Student: The target is the TetR/AcrR family transcriptional regulator C-terminal domain-containing protein from Candidatus Protofrankia californiensis.

Target sequence: SGRFPDLFQTMWASGGKEVIEALAGRMARLAHAGHLEITDPAVAAAQFVGLVLGDLPLMTVFAPDAVTPAYRDGIAGAGVDTFLRAFGRRPPK

Starting binder: MSKKKKEYKIEKGLLKGLRKLFIKFQIKFDELVEEFEEISKEIDKKKGSKDPGEVKEEKIEKFKKRFKKFIKSVKKDIKDFDEDLDKFEKELE

Co-folded model of the target and the binder:
């Protein structure tokens, strides 16, 4: 019983790190190309994952029928908008 | 095409690519969580069986394989996002 929930956490700690590193590498390249403004690519990547998930992990457990394509699309739209407001290119003043 | 118009199209391509990556991640993560929950229920269902430890080990290994597949798939999506954006930028030059 205690080992199975620990397994998910253990796998995520390792596998999630791989995802964060892949995202960070791409975000660093986008920042270098001038498409994004990022101080710390690893932080930006972690925040990207947070925005991607939103409340979906909670909703999937407590109200799975409410996780419709429209709900998911709304999370994605809001998430991308928030991400680009935080890390998007800032025009010269 | 003017420099400002090209920059605008690249920004729209970035938005579209990020939104696509968001949706793909959400769908794949939901599928992973659903499989984790299904396996958890199967483990709980077998608590009264003669060999609950063997069933638990088999299901744990199944989930480990599934989790690794999820990570690999998401890393491919990140790579595809990179390639799609590079191709789009190249077409505008």
């Amino acid at each position: 019983s205690g080992r199975f929930p620990d397994l998910f956490q253990t796998m995520w700690a390792s596998g999630g790190k791989e995802v964060i590193e892949a995202l960070a590498g791409r975000m660093a390249r986008l920042a270098h190309a001038g498409h994004l403004e990022i101080t710390d690519p690893a932080v930006a990547a972690a925040q990207f994952v947070g925005l991607v998930l939103g409340d979906l992990p909670l909703m999937t457990v407590f109200a799975p029928d409410a996780v419709t394509p429209a709900y998911r699309d709304g999370i994605a739209g809001a998430g991308v908008d928030t991400f680009l407001r935080a890390f998007g290119r800032r025009p010269p003043k | 095409m003017s420099k400002k118009k090209k920059e605008y199209k690249i920004e729209k391509g970035l938005l579209k690519g990020l939104r696509k990556l968001f949706i793909k991640f959400q769908i794949k993560f939901d599928e992973l969580v659903e499989e984790f929950e299904e396996i958890s229920k199967e483990i709980d269902k077998k608590k009264g069986s003669k060999d609950p430890g063997e069933v638990k080990e088999e299901k744990i290994e199944k989930f480990k394989k599934r989790f690794k597949k999820f990570i690999k798939s998401v890393k491919k999506d990140i790579k595809d996002f990179d390639e799609d954006l590079d191709k789009f930028e190249k077409e505008l030059e």

All structures and binding outcomes here are computed, not measured.

Binder K56 grazes target R3. Which is predicted to bind more strongly, K56S or the starting design, our reference?

Tutor: Neither; they look equivalent. Serine finds no lasting partner, suggesting that the lysine contributes little. The reference stays.

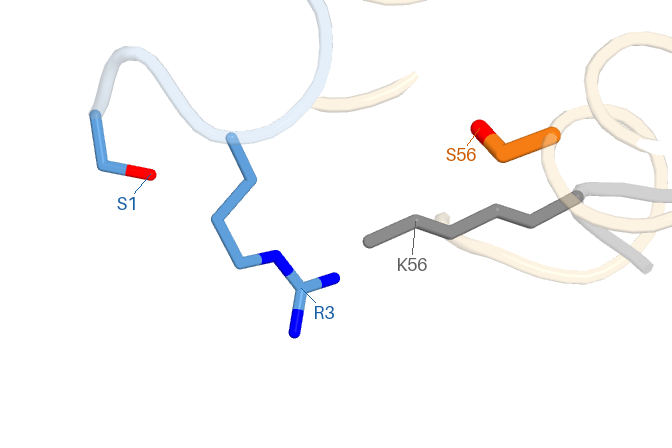
K56S near target S1 and R3, with the old side chain gray, the new one orange and target residues blue. Here and below, any dashes link polar atoms that lie close in one sampled model; the discussion ignores those that don't recur across predictions.

Student: Binder L14 brushes target L30, H35, L36 and L84, while binder K68 has no stable contact. What are L14E and K68F likely to do to binding?

Tutor: Likely diminish it greatly. The variant cannot be placed reliably. A charge beside three leucines may be costly, but neither swap is tested alone.

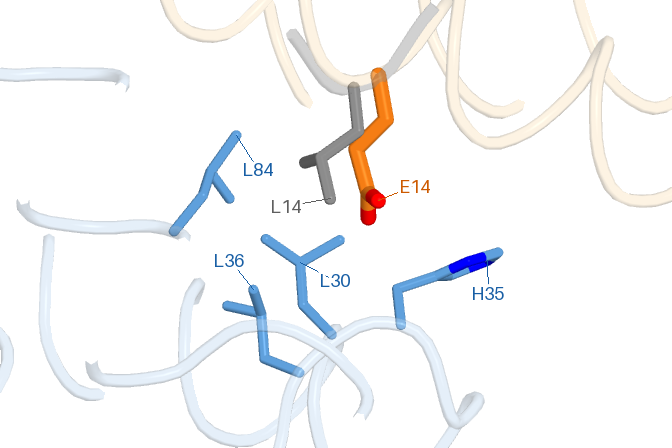
L14E near target L30, H35, L36 and L84.

Student: Binder I39 rests against target F4. Would I39M tighten or loosen the grip?

Tutor: Loosen it, the predictions say. Methionine only skims target F4 and L7, and binder F67 loses target F8. Despite gains elsewhere, the flexible chain may fit less snugly than branched isoleucine.

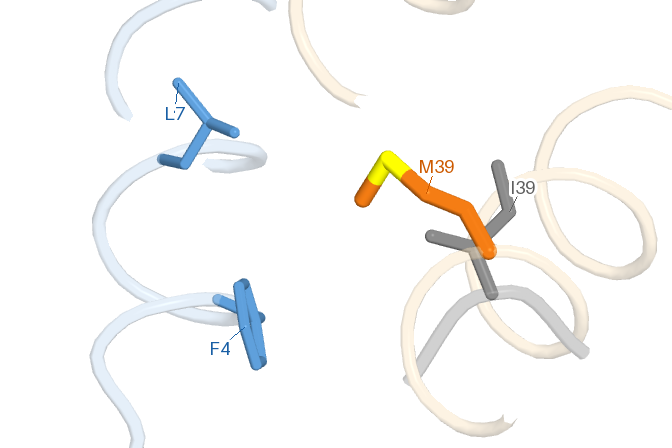
I39M near target F4 and L7.

Student: Binder L14 borders the target's leucines, and binder E89 hydrogen-bonds to target H35. How does a variant with L14Y and E89Q fare?

Tutor: It is predicted to fare far worse, with no dependable bound arrangement. Both variants replacing L14 suffer, hinting that leucine's size and greasiness matter, though the accompanying swaps could be responsible.

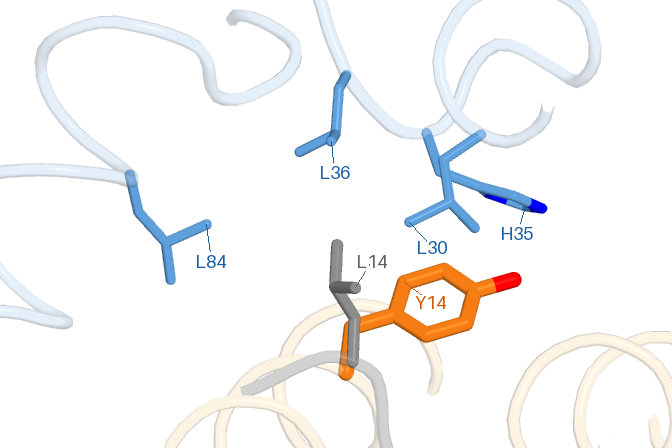
L14Y near target L30, H35, L36 and L84.

Student: Binder F22 nestles among target F48, V52, A76 and V80; binder F25 meets target V52 and L53; binder E89 holds target H35. True or false: F22K, F25L and E89I together weaken binding.

Tutor: True, predicted binding becomes far weaker, and placement is uncertain. Burying lysine in a hydrophobic patch is a plausible cause, as is losing the hydrogen bond to target H35.

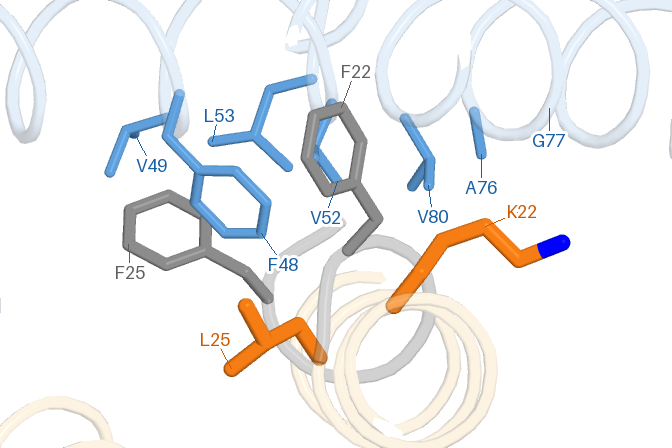
F22K and F25L near target F48, V52, L53 and V80.

Student: Binder E11 grazes target R89, and binder D82 forms salt bridges with target R26 and R29. Are E11M and D82G deleterious together?

Tutor: No; they are predicted to be advantageous, and this becomes the reference. Methionine brushes target H35 and L84, glycine skims target R26, and binder L14 settles against target L84. Better hydrophobic packing may outweigh the lost bridges, though neither swap can be credited alone.

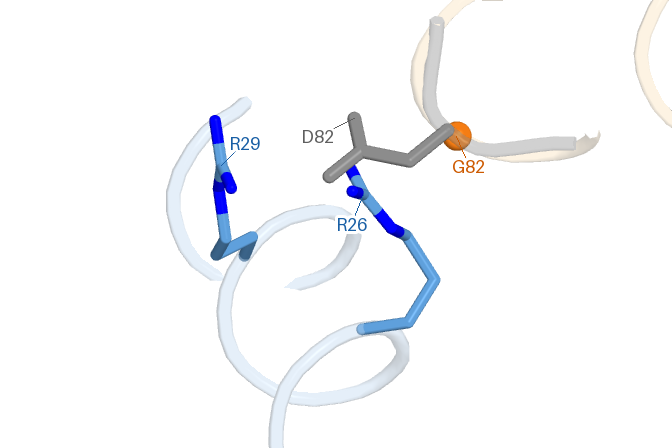
D82G near target R26 and R29.

Student: Binder L15 lies against target V80 and L84. Which binds more strongly, L15R or the reference?

Tutor: The variant appears stronger in the predictions and becomes the reference. Arginine keeps target L84 and adds a salt bridge to target D81, although contacts with target F48 and R89 are lost elsewhere. Its greasy stem and charged tip may suit this edge of the hydrophobic patch.

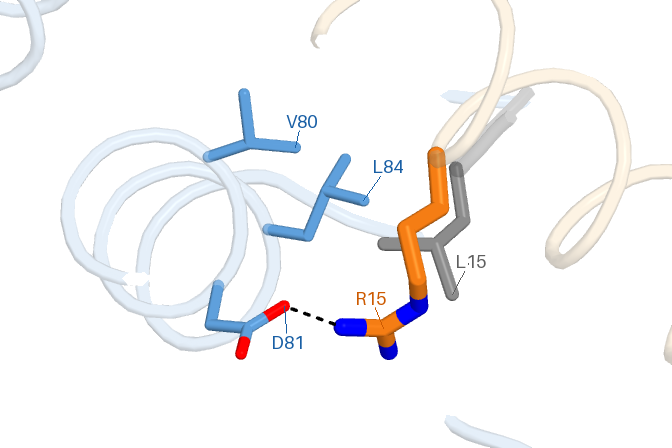
L15R near target V80, D81 and L84.

Student: Binder F22 now meets target V52, L53 and A76, binder D30 pairs with target R72, and binder V33 grazes target F8. What are F22A, D30I and V33M likely to do to binding?

Tutor: Likely enhance it, so all three carry forward. Alanine touches target V52, isoleucine target R72, and methionine target P57. Binder Q26 gains hydrogen bonds to the target backbone at V52 and R72. Removing the bulky ring may let the helix settle, but the swaps' effects cannot be separated.

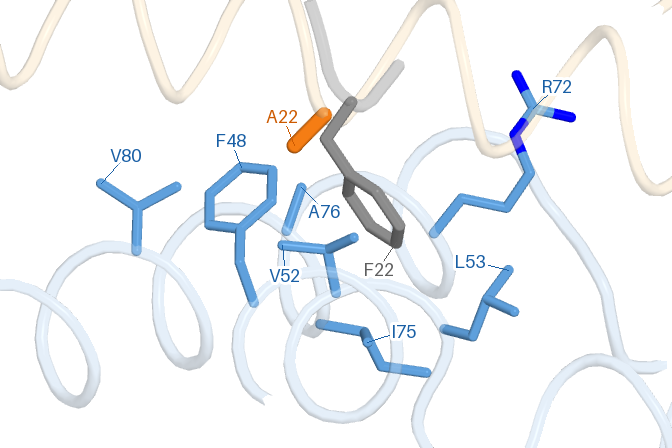
F22A near target V52, L53, R72 and A76.

Student: Binder E37 brushes target V61, binder E83 has no regular partner, and binder D86 pairs with target R26. Would E37K, E83D and D86E tighten or loosen the grip?

Tutor: Neither, likely, so the reference stays. Binder K37 hydrogen-bonds to target T60's backbone, and binder E86 reaches target R26 and R29. Such polar contacts may only repay the cost of shedding water.

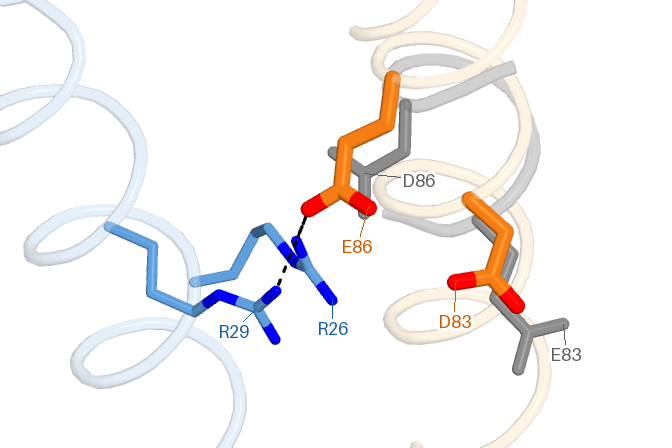
D86E and E83D with target R26 and R29.

Student: Binder M11 leans on target H35, while binder S2 and E34 lack lasting contacts. How does a variant with S2T, M11Q and E34R fare?

Tutor: About equally in the predictions, so it is not kept. Glutamine hydrogen-bonds to target H35's backbone, perhaps compensating for methionine's packing. Arginine merely skims target T60, P64 and V67.

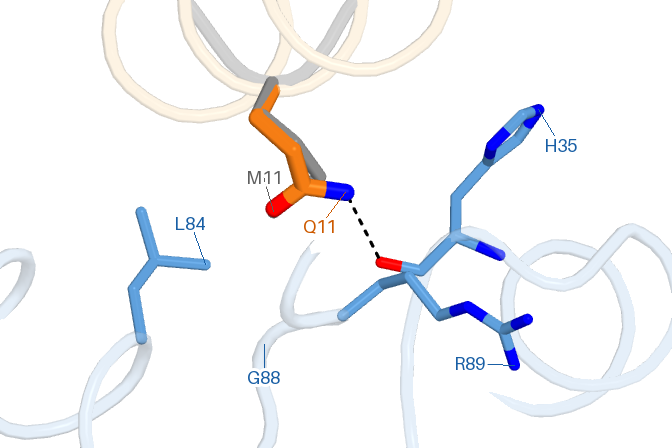
M11Q near target H35, L84, G88 and R89.

Student: Binder Y8 has no stable contact, and binder F63 meets target F8. True or false: Y8V with F63W weakens binding.

Tutor: False; predicted binding barely shifts, and the reference stands. Tryptophan spreads across target L7, F8 and M11, so this hydrophobic surface seems to accept a larger ring without rewarding it.

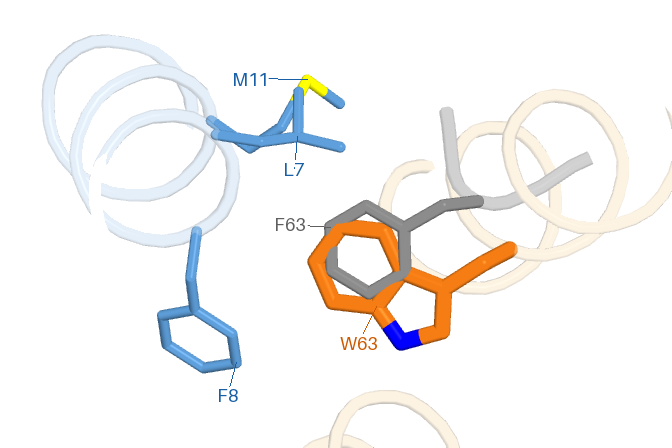
F63W near target L7, F8 and M11.

Student: Binder R19 rests on target G77. Is R19Y deleterious?

Tutor: No, it is predicted to be neutral and is not adopted. Tyrosine covers target A76 and G77, small residues that may accommodate a ring as readily as arginine's stem.

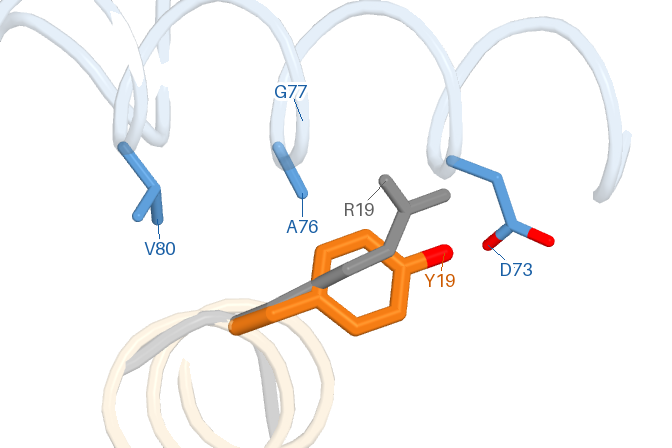
R19Y near target D73, A76, G77 and V80.

Student: Binder M11 contacts target H35, and binder L85 grazes target L30. How does M11Q with L85M rank against the reference?

Tutor: They look equivalent in predicted binding, so nothing changes. Glutamine again bonds to target H35's backbone. Binder M85 finds no steady partner, suggesting that the leucine's light contact matters little.

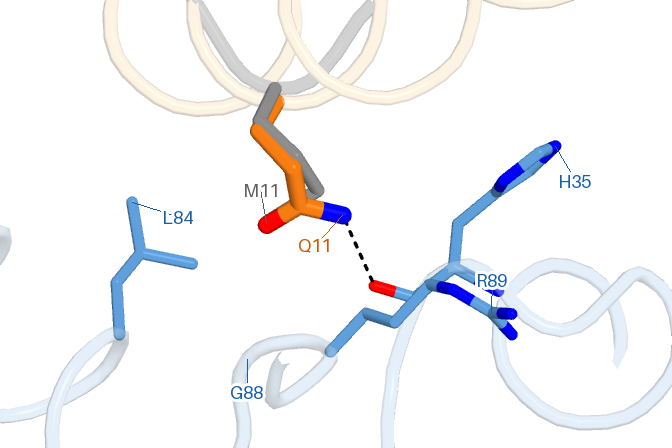
M11Q near target H35, L84, G88 and R89.

Student: Binder R19 touches target G77, and binder Q26 bonds to the target backbone at V52 and R72. What are R19Y and Q26A likely to do to binding?

Tutor: Likely nothing, and the reference holds. Alanine still touches target R72 but loses both hydrogen bonds, while tyrosine gains one to target D81. Either the changes offset each other or glutamine's bonds are dispensable.

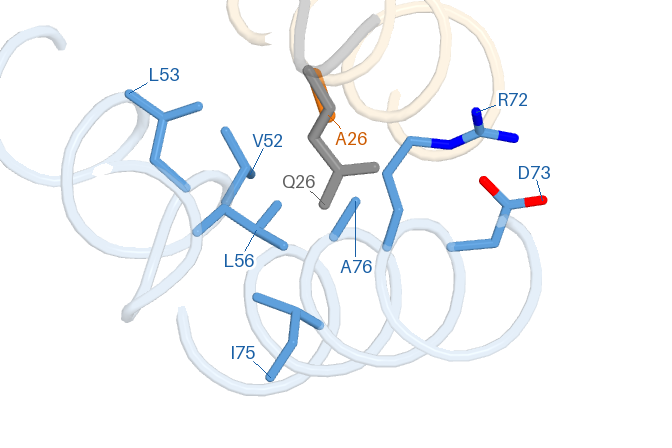
Q26A near target V52, L56 and R72.

Student: Binder S40 brushes target F4, and binder R19 sits on target G77. Would R19Y with S40I tighten or loosen the grip?

Tutor: Neither is expected, so we keep the reference. Tyrosine covers target A76 and G77, and isoleucine presses against target F4. Binder K56 also approaches target R3, where repulsion might offset the added packing.

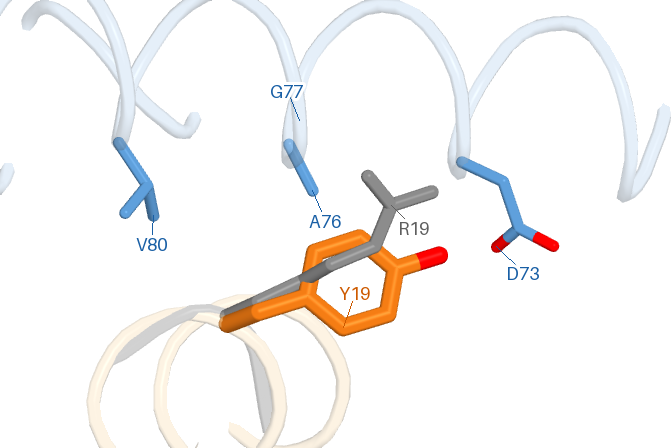
R19Y near target D73, A76, G77 and V80.

Student: Binder R15 pairs with target D81, while binder R19 and I30 meet target G77 and R72, respectively. How does a variant with R15M, R19N and I30T fare?

Tutor: It is predicted to fare about equally and is not kept. Methionine retains target L84, asparagine meets target V80, and threonine grazes target L56 and T60. The salt bridge thus seems nonessential here, so charge alone may not explain the earlier gain from L15R.

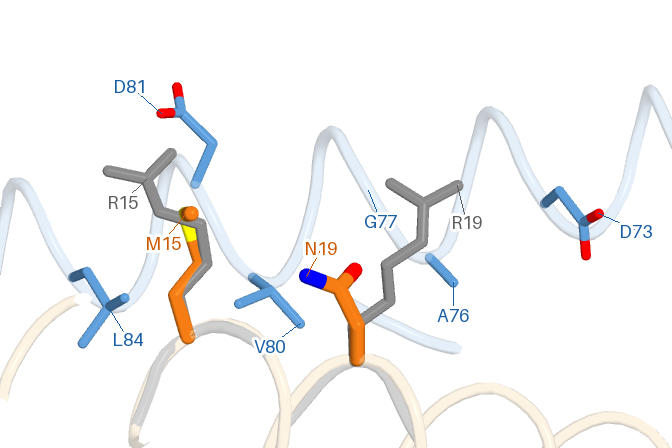
R15M and R19N near target G77, V80, D81 and L84.

Student: Binder M11 leans on target H35, and binder S40 skims target F4. True or false: M11Q with S40I weakens binding.

Tutor: False; computed binding hardly moves, and the reference remains. Glutamine bonds to target H35's backbone, and isoleucine meets target F4. The contacts do not explain why the extra packing brings no benefit.

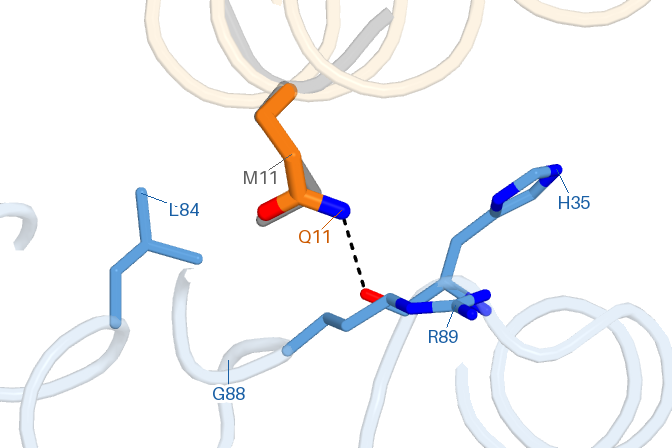
M11Q near target H35, L84, G88 and R89.

Student: Binder E37 grazes target V61, and binder E83 lacks a lasting partner. Is E37K with E83D deleterious?

Tutor: No, the pair is neutral in the predictions and is not adopted. Lysine reaches target F4 and the backbone of target T60, while aspartate stays unengaged. Binder I60 loses target L7, so gains and losses may cancel.

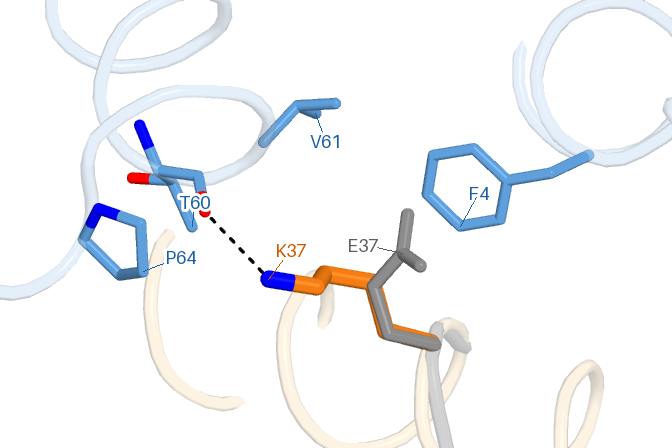
E37K near target F4, T60, V61 and P64.

Student: Binder F25 lies against target V49 and L53, and binder D86 pairs with target R26. Which binds more strongly, F25L with D86E or the reference?

Tutor: Neither; their predicted binding looks equivalent. Leucine only brushes target F48, V52 and L53, while glutamate bridges to target R26 and R29. The ring seems replaceable, at least alongside that extra bridge.

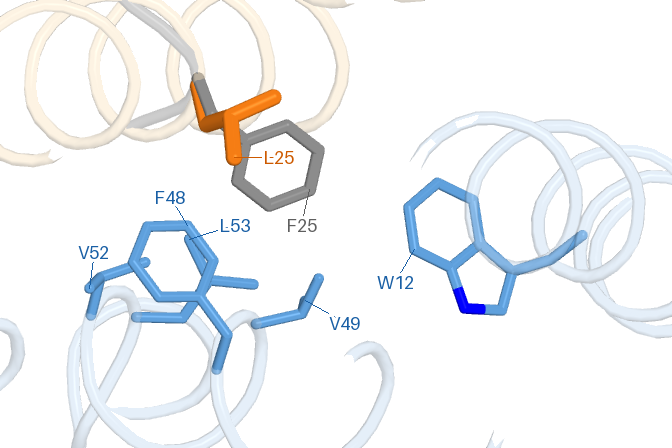
F25L near target F48, V49, V52 and L53.

Student: Which design comes out best overall?

Tutor: The reference carrying E11M, L15R, F22A, D30I, V33M and D82G. It is predicted to bind far better than the start, with a confidently modelled interface.

Its sequence: MSKKKKEYKIMKGLRKGLRKLAIKFQIKFIELMEEFEEISKEIDKKKGSKDPGEVKEEKIEKFKKRFKKFIKSVKKDIKDFGEDLDKFEKELE

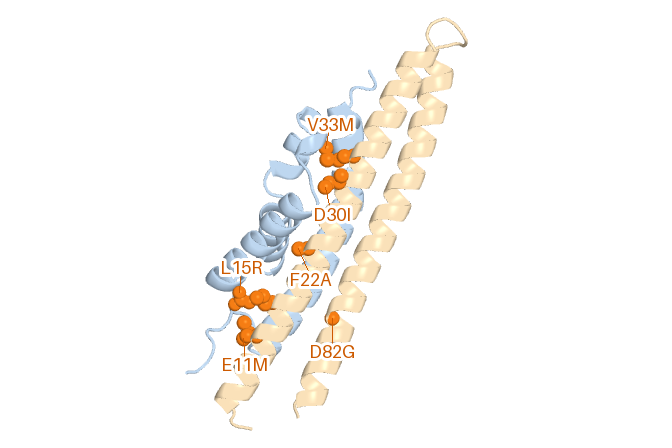
The final complex, with the target pale blue, the binder pale orange and side chains that differ from the start as orange spheres.

Student: What does this target want from a binder?

Tutor: The predictions favor a broad hydrophobic face on two helices. On the binder's first helix, L14 and L18 cover the patch around target L84, small A22 meets target V52, and F29 and M33 meet target P57. On its second, aromatic F63, F67 and F70 cover target F8, M11 and W12, while aliphatic I71, V74 and I78 follow target V19, A22 and L23. Binder K75, D86 and E89 supply polar partners for target E18, R26 and H35. Many of these positions are never varied, so their importance is inferred from contacts.

On the binder, the predictions also favor keeping isoleucine at 39 and a long side chain, such as arginine or methionine, at 15. They caution against glutamate or tyrosine at 14, lysine at 22 and replacing E89, although those warnings come from combined swaps. Extra contacts around the rim generally leave predicted binding unchanged.